# Side-chain replacements in a nanobody against a bacterial DUF3108 domain-containing protein

Target, a bacterial DUF3108 domain-containing protein: MNFFGTVILKVIGKEKIAGREGFVCQLFQPDEEDKMIAEWIIDPDLALPLRIKIFGDNELQVQIELVKYMQY

Starting nanobody, numbered sequentially along the chain: QVQLVESGGGLVQAGGSLRLSCAASGSIFSSSILGWYRQAPGKQRELVAAIFPDGSTYYADSVKGRFTISRDNAKNTVYLQMNSLKPGDTAVYYCNLIYPTVTPFDNYWGQGTQVTVSS

Folding the sequences together gives this model.
Amino acid sequence: MNFFGTVILKVIGKEKIAGREGFVCQLFQPDEEDKMIAEWIIDPDLALPLRIKIFGDNELQVQIELVKYMQY
Amino acid sequence: QVQLVESGGGLVQAGGSLRLSCAASGSIFSSSILGWYRQAPGKQRELVAAIFPDGSTYYADSVKGRFTISRDNAKNTVYLQMNSLKPGDTAVYYCNLIYPTVTPFDNYWGQGTQVTVSS
């Protein structure tokens, strides 16, 4: 399954993770806007996502948190 | 792969205005998060403004009401309109592009343009 390519990003709110506020962004494929393929929480101060969730068949498949990166 | 070129910096009197531009190469601009950051001598780089593909914007408290970020997807260019400039706005201003992919994302930075605000 290849998720590389153009995606549609929608900002739906803000959320705090480990004391940092980030924008909650939903990612969709262009022709499937009713099926979220990923959710980012992006910290604009760091220019980095704090959390990435990847979905398949409407179920969470992968969750990555970058808290360990930030502790350095 | 993506190159970002800032322009529009310079020397300006306090109270004046400048408009920064950042032109991006390639085809991913319209899907990307664009940001302006600044770094003054001896300080850490800080966010000034960001604009998301859906048009949502974010501003640092220190610039709200004075600076406006905008984008022109047809020209692959993001802008920062800086009004009511203060000596404390003196810094090198950097353009940033984040291309959201499921895995991995890509993060690009420009070389920077100097803004100097004299009192």

All structures and outcomes here come from computation, not from experiment.

## 1. Ile33→Pro and Phe105→Gly

With Ile33→Pro in CDR1 and Phe105→Gly in CDR3, the nanobody is predicted to bind worse than the starting design, and its placement becomes uncertain. Ile33 lies against target Leu9 and Ile42, and Phe105 against target Trp40, Leu48 and Pro49. Proline constrains the backbone and glycine has no side chain, so either could disturb this hydrophobic packing.

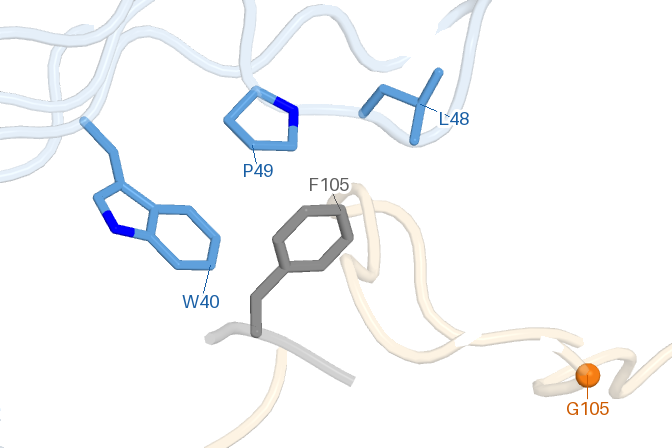
Phe105→Gly, overlaid on the earlier design's pose near target Trp40, Leu48 and Pro49, with the old side chain gray, the new residue orange and the target blue. Dashes in these pictures mark polar contacts in a single prediction; the discussion ignores those that don't recur across predictions.

## 2. Ile33→Gln and Phe52→Leu

Pairing Ile33→Gln with Phe52→Leu in CDR2 gives a predicted loss and no reliable pose. Glutamine brings a polar amide to a nonpolar site, while leucine may be too small to span target Val11, Phe23 and Cys25 as Phe52 does.

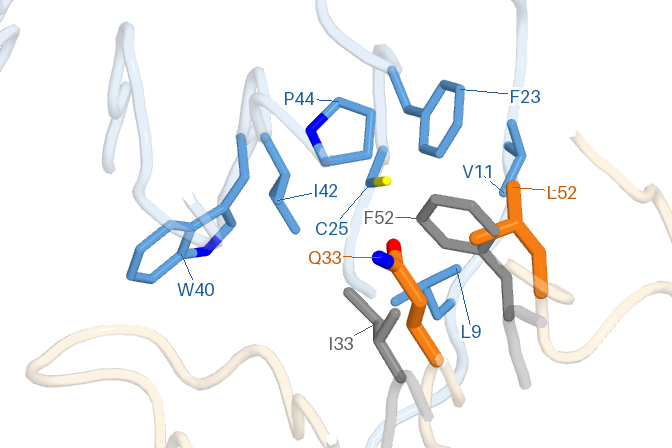
Phe52→Leu and Ile33→Gln near target Leu9, Val11, Phe23, Cys25 and Ile42.

## 3. Ser31→Leu and Asn107→Gln

Ser31→Leu in CDR1 and Asn107→Gln in CDR3 leave predicted binding about the same, and neither is kept. Leu31 rests on target Thr6, which serine only grazes. Gln107 retains asparagine's hydrogen bond to the backbone of target Ala47, suggesting that either amide can serve.

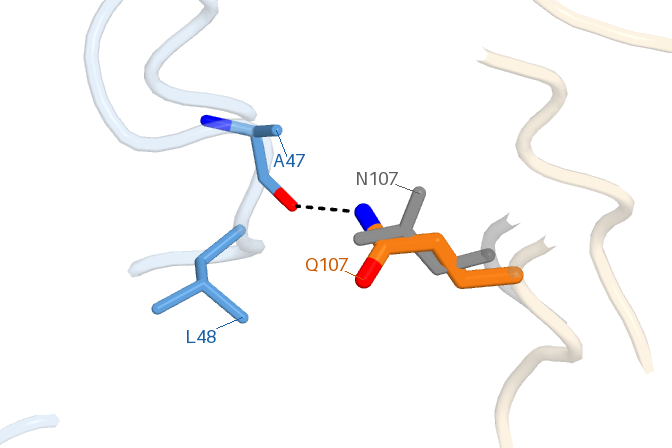
Asn107→Gln beside target Ala47 and Leu48.

## 4. Tyr58→Leu and Pro100→Tyr

The variant carrying Tyr58→Leu in CDR2 and Pro100→Tyr in CDR3 underperforms in silico and cannot be placed with confidence. Leucine may cover target Phe23 and Pro44 less well than Tyr58, or a bulky tyrosine may crowd target Leu9 and Trp40, where Pro100 sits.

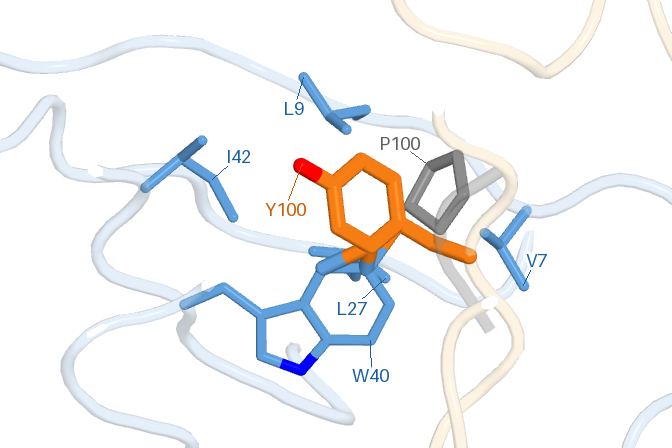
Pro100→Tyr near target Leu9, Leu27, Trp40 and Ile42.

## 5. Pro100→Leu and Pro104→Ser

Two CDR3 replacements, Pro100→Leu and Pro104→Ser, are predicted to stabilize the complex, and this variant becomes the best design so far. Leu100 keeps proline's contacts with target Leu9 and Trp40 and also reaches Ile42, while Ser104 only brushes Trp40. The nanobody's Thr101 gains a backbone hydrogen bond to target Trp40, and its Phe105 meets target Ile42, although Tyr99 loses its bond to target Gly5. Fuller hydrophobic packing and a freer loop may both contribute.

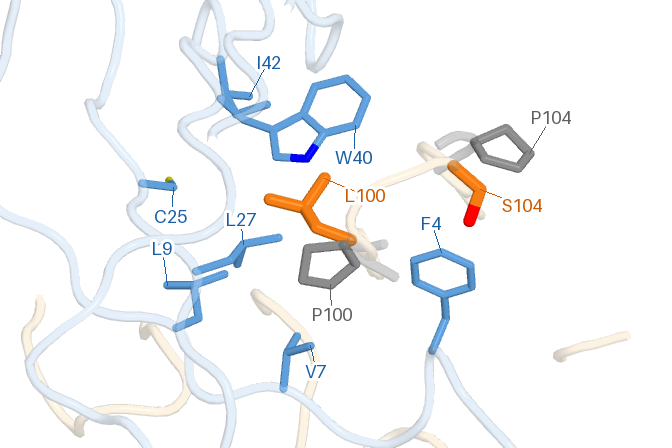
Pro100→Leu and Pro104→Ser with target Leu9, Leu27, Trp40 and Ile42.

## 6. Asp54→Ser and Phe105→Asn

Asp54→Ser in CDR2, together with Phe105→Asn, brings a large predicted loss and an uncertain pose. Serine may be too short to replace the hydrogen bond from Asp54 to the backbone of target Val11. Asparagine, small and polar, seems ill suited to covering target Trp40, Ile42, Leu48 and Pro49.

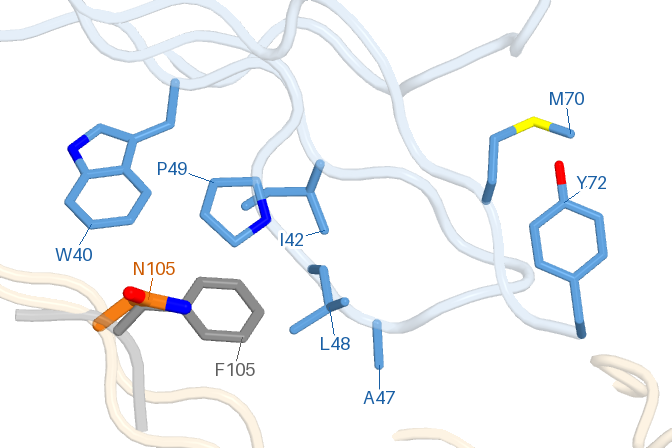
Phe105→Asn near target Trp40, Ile42, Leu48 and Pro49.

## 7. Leu100→Thr and Val102→Ile

With Leu100→Thr and Val102→Ile in CDR3, the nanobody is predicted to bind far worse, and no dependable pose emerges. Threonine shortens the side chain and brings a hydroxyl to a hydrophobic site. Isoleucine adds bulk where Val102 already meets target Ile37, Ala38 and Ile54. Either could be responsible.

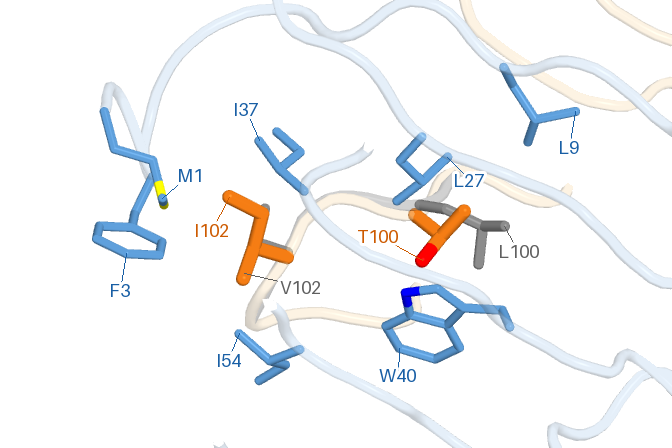
Val102→Ile and Leu100→Thr near target Leu9, Ile37, Trp40 and Ile54.

## 8. Asn96→Ser and Phe105→Gln

The CDR3 pair Asn96→Ser and Phe105→Gln is neutral in silico and is not carried forward. Ser96 gives up a marginal contact with target Ala47. Gln105 keeps only target Trp40 among the ring's partners, but hydrogen-bonds to the Ala47 backbone. That bond, with new packing of nanobody Leu100 on target Leu27, may offset the loss.

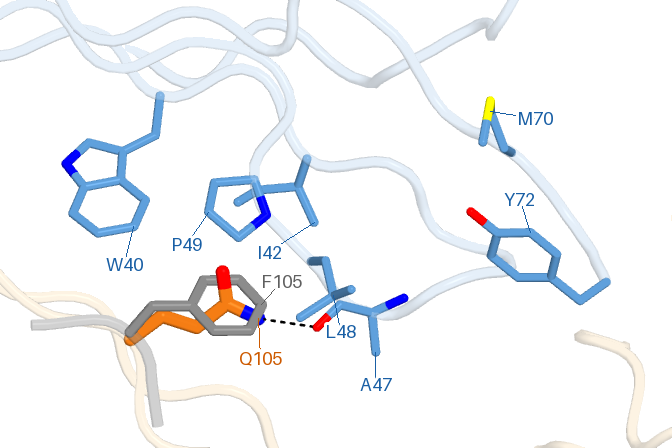
Phe105→Gln among target Trp40, Ile42, Ala47, Leu48 and Pro49.

## 9. Asp54→Asn and Thr101→Ile

Combining Asp54→Asn with Thr101→Ile in CDR3 is predicted to destabilize the complex greatly. Ile101 preserves the backbone hydrogen bond to target Trp40, but Asn54 loses the bond to target Val11 and only skims Leu9 and Lys10. A carboxylate accepts hydrogen bonds more strongly than an amide, which may explain the result, though isoleucine could share the blame.

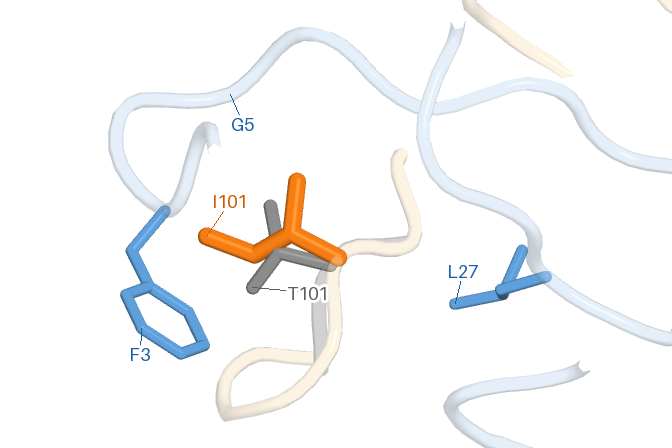
Thr101→Ile near target Phe3, Gly5 and Leu27.

## 10. Pro53→Ile and Phe105→Asn

For Pro53→Ile in CDR2 with Phe105→Asn, the outcome is a large predicted loss, with the placement in doubt. Pro53 rests on target Leu9 and may also shape its loop. Asn105 now appears in two sharply poorer variants, which casts suspicion on it without isolating its effect.

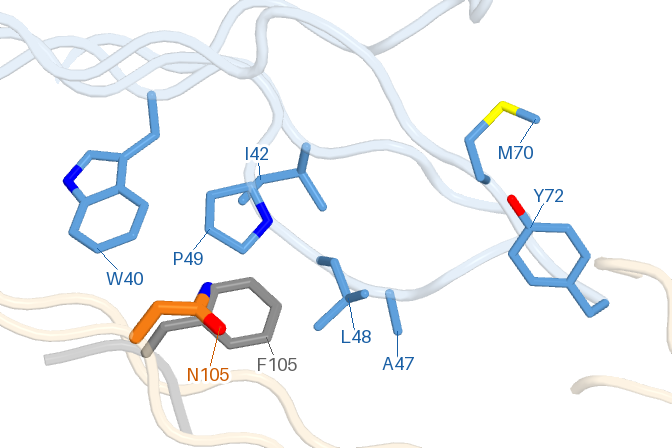
Phe105→Asn beside target Trp40, Ile42, Leu48 and Pro49.

## 11. Ser56→Thr and Val102→Pro

The variant with Ser56→Thr in CDR2 and Val102→Pro outperforms in silico by a wide margin and becomes the best design so far. Serine scarcely reaches target Val11, whereas threonine, with its extra methyl group, packs against both Val11 and Phe23. Pro102 keeps target Ile37 and Ala38, exchanges Ile54 for Phe4, and may stiffen CDR3 in a useful shape. Nanobody Ile33, Leu47 and Asp54 also gain packing. The two replacements' contributions cannot be separated.

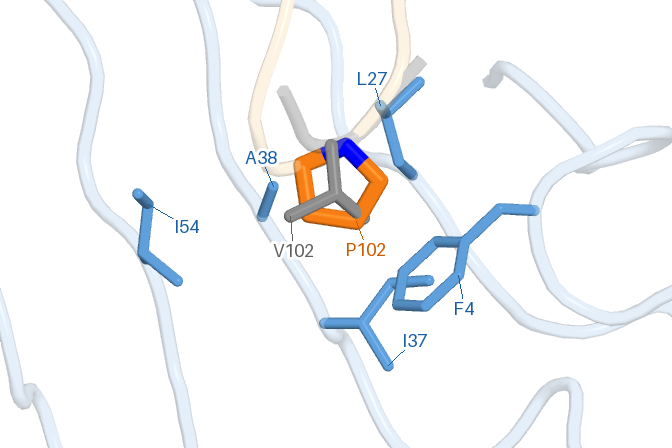
Val102→Pro among target Phe4, Ile37, Ala38 and Ile54.

## 12. Tyr99→Gln and Asn107→Tyr

Introducing Tyr99→Gln and Asn107→Tyr into CDR3 yields a predicted loss. Neither new residue holds a steady contact. Tyr99 only grazes target Gly5 and Thr6 in the best design so far, so the likelier cost is the bond from Asn107 to the target Ala47 backbone. Nanobody Leu100 also loses touch with target Leu27.

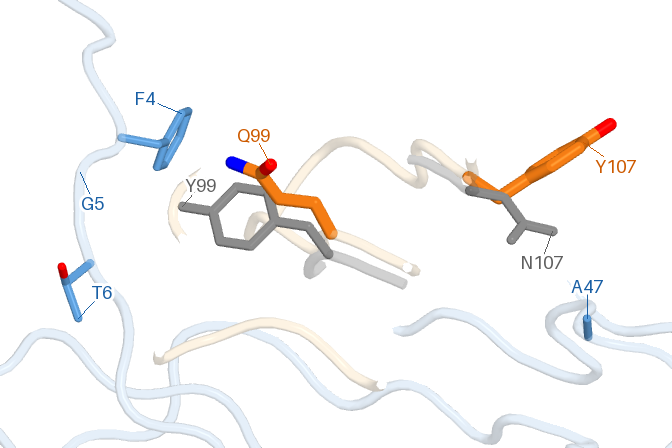
Tyr99→Gln and Asn107→Tyr near target Gly5, Thr6 and Ala47.

## 13. Leu100→Met and Phe105→Tyr

A nanobody bearing Leu100→Met and Phe105→Tyr is predicted to bind worse. Met100 retains target Trp40 and Ile42 but misses Leu27. Tyr105 hydrogen-bonds to the backbone of target Ala47 and Leu48 but leaves Ile42, and nanobody Tyr58 loses its bond to target Asp45. The new bonds apparently do not repay these losses.

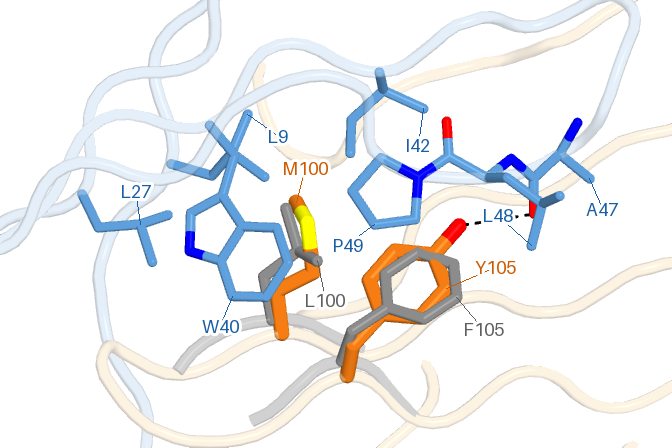
Phe105→Tyr and Leu100→Met with target Leu27, Trp40, Ile42, Ala47 and Leu48.

## 14. Pro53→Met and Asn96→His

Pro53→Met with Asn96→His underperforms in silico. Met53 still lies on target Leu9 and His96 still just reaches target Ala47, so their own contacts do not explain the result. Nanobody Ile33 comes away from target Leu9 and Ile42, and framework Tyr37 from target Ala47, suggesting a shift in seating.

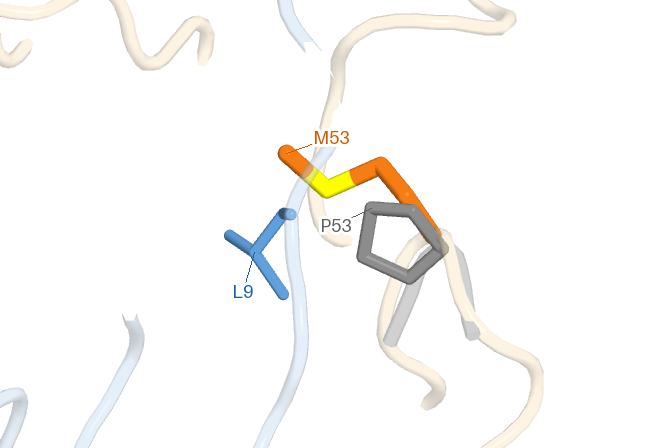
Pro53→Met beside target Leu9.

## 15. Leu100→Val and Phe105→Glu

Together, Leu100→Val and Phe105→Glu are predicted to destabilize the complex. Each new side chain packs only against target Trp40. Valine seems too short to reach target Leu27 and Ile42, while glutamate brings charge to a nonpolar patch and lacks the bond that Gln105 makes to target Ala47.

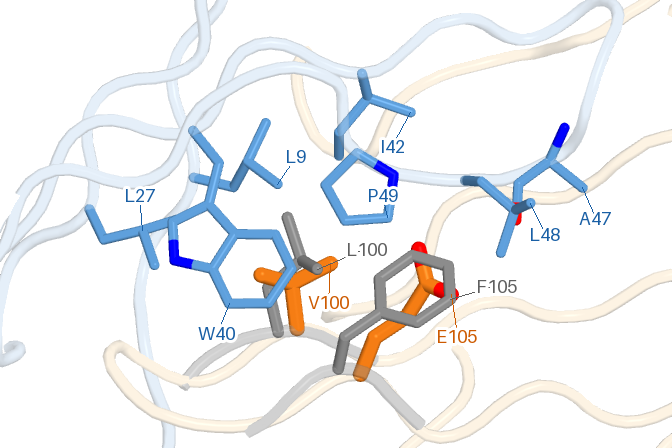
Leu100→Val and Phe105→Glu near target Leu27, Trp40, Ile42, Leu48 and Pro49.

## 16. Ile28→Thr and Thr103→Ile

Predicted binding is essentially unchanged by Ile28→Thr in CDR1 and Thr103→Ile in CDR3, and neither is retained. Nanobody position 28 has no steady contact in either form. Ile103 gains packing on target Phe4, perhaps too peripheral to matter.

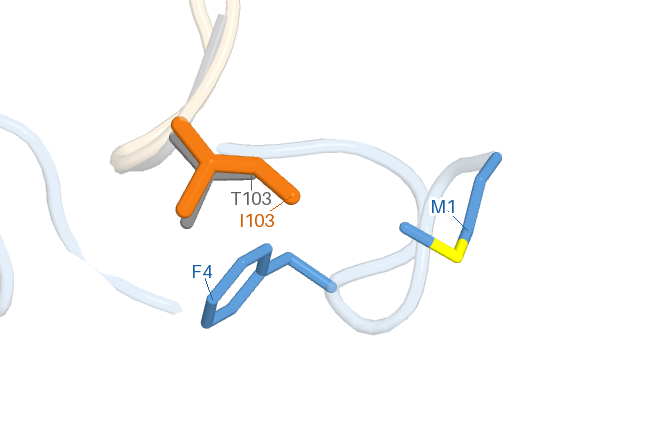
Thr103→Ile near target Met1 and Phe4.

## 17. Ile28→Lys and Phe52→Ile

With Ile28→Lys and Phe52→Ile, the variant is predicted to bind far worse. Lys28 makes no steady contact, which points toward position 52. Isoleucine keeps target Val11 but loses Phe23 and Cys25, and neighboring nanobody Asp54 loses its bond to the Val11 backbone. The broad ring probably helps seat CDR2 as a whole.

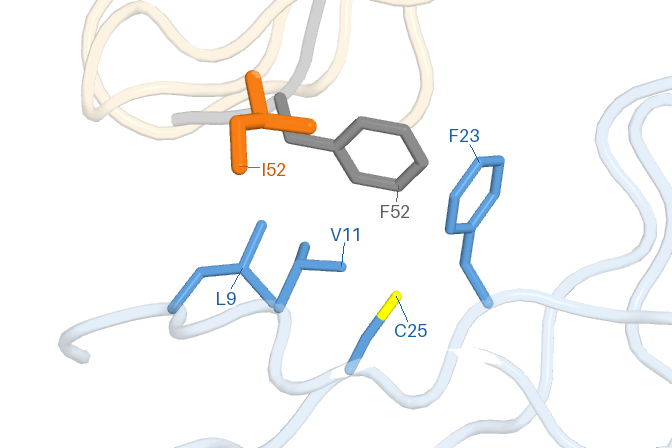
Phe52→Ile near target Val11, Phe23 and Cys25.

## What the target asks of a binder

The best design overall is variant 11, which carries Ser56→Thr, Pro100→Leu, Val102→Pro and Pro104→Ser. It is predicted to bind far better than the starting nanobody, with a confidently modelled interface.

Final nanobody: QVQLVESGGGLVQAGGSLRLSCAASGSIFSSSILGWYRQAPGKQRELVAAIFPDGTTYYADSVKGRFTISRDNAKNTVYLQMNSLKPGDTAVYYCNLIYLTPTSFDNYWGQGTQVTVSS

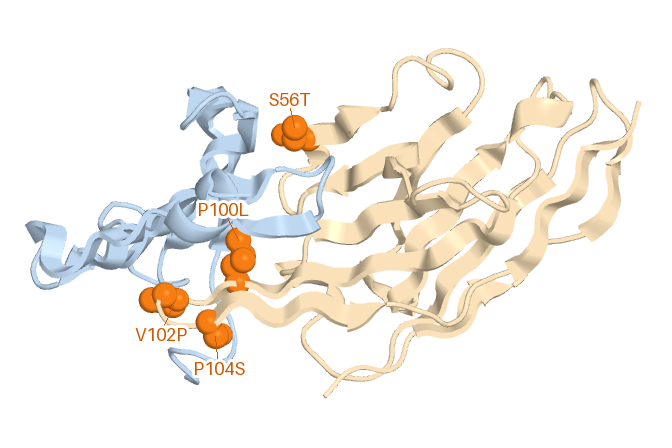
The final complex, with the target pale blue, the nanobody pale orange and the side chains that differ from the start as orange spheres.

The predictions favor closely fitted hydrophobic side chains, though every replacement was tried in a pair, so individual preferences are inferences. In CDR3, they favor leucine at 100 against target Leu27, Trp40 and Ile42, and compact proline at 102 against target Phe4, Ile37 and Ala38. Phenylalanine at 105 covers target Trp40, Ile42, Leu48 and Pro49, although glutamine with a compensating hydrogen bond appears tolerable.

Elsewhere, they favor nanobody Ile33 and Pro53 against target Leu9, an aromatic Phe52 across target Val11, Phe23 and Cys25, and Thr56 beside it. Nanobody Tyr58 and the framework residues Tyr37, Leu47 and Trp109 cover the target loop and strand from Pro44 to Ala47. Polar groups appear most useful when they meet the target backbone, as nanobody Asp54 does at Val11 and an amide side chain at 107 does at Ala47.

The predictions argue against aliphatic residues at nanobody position 52, removing the carboxylate at 54, shorter or bulkier substitutes for Leu100, and glycine, asparagine or glutamate at 105. Added contacts from positions 31 and 103 bring no evident predicted gain.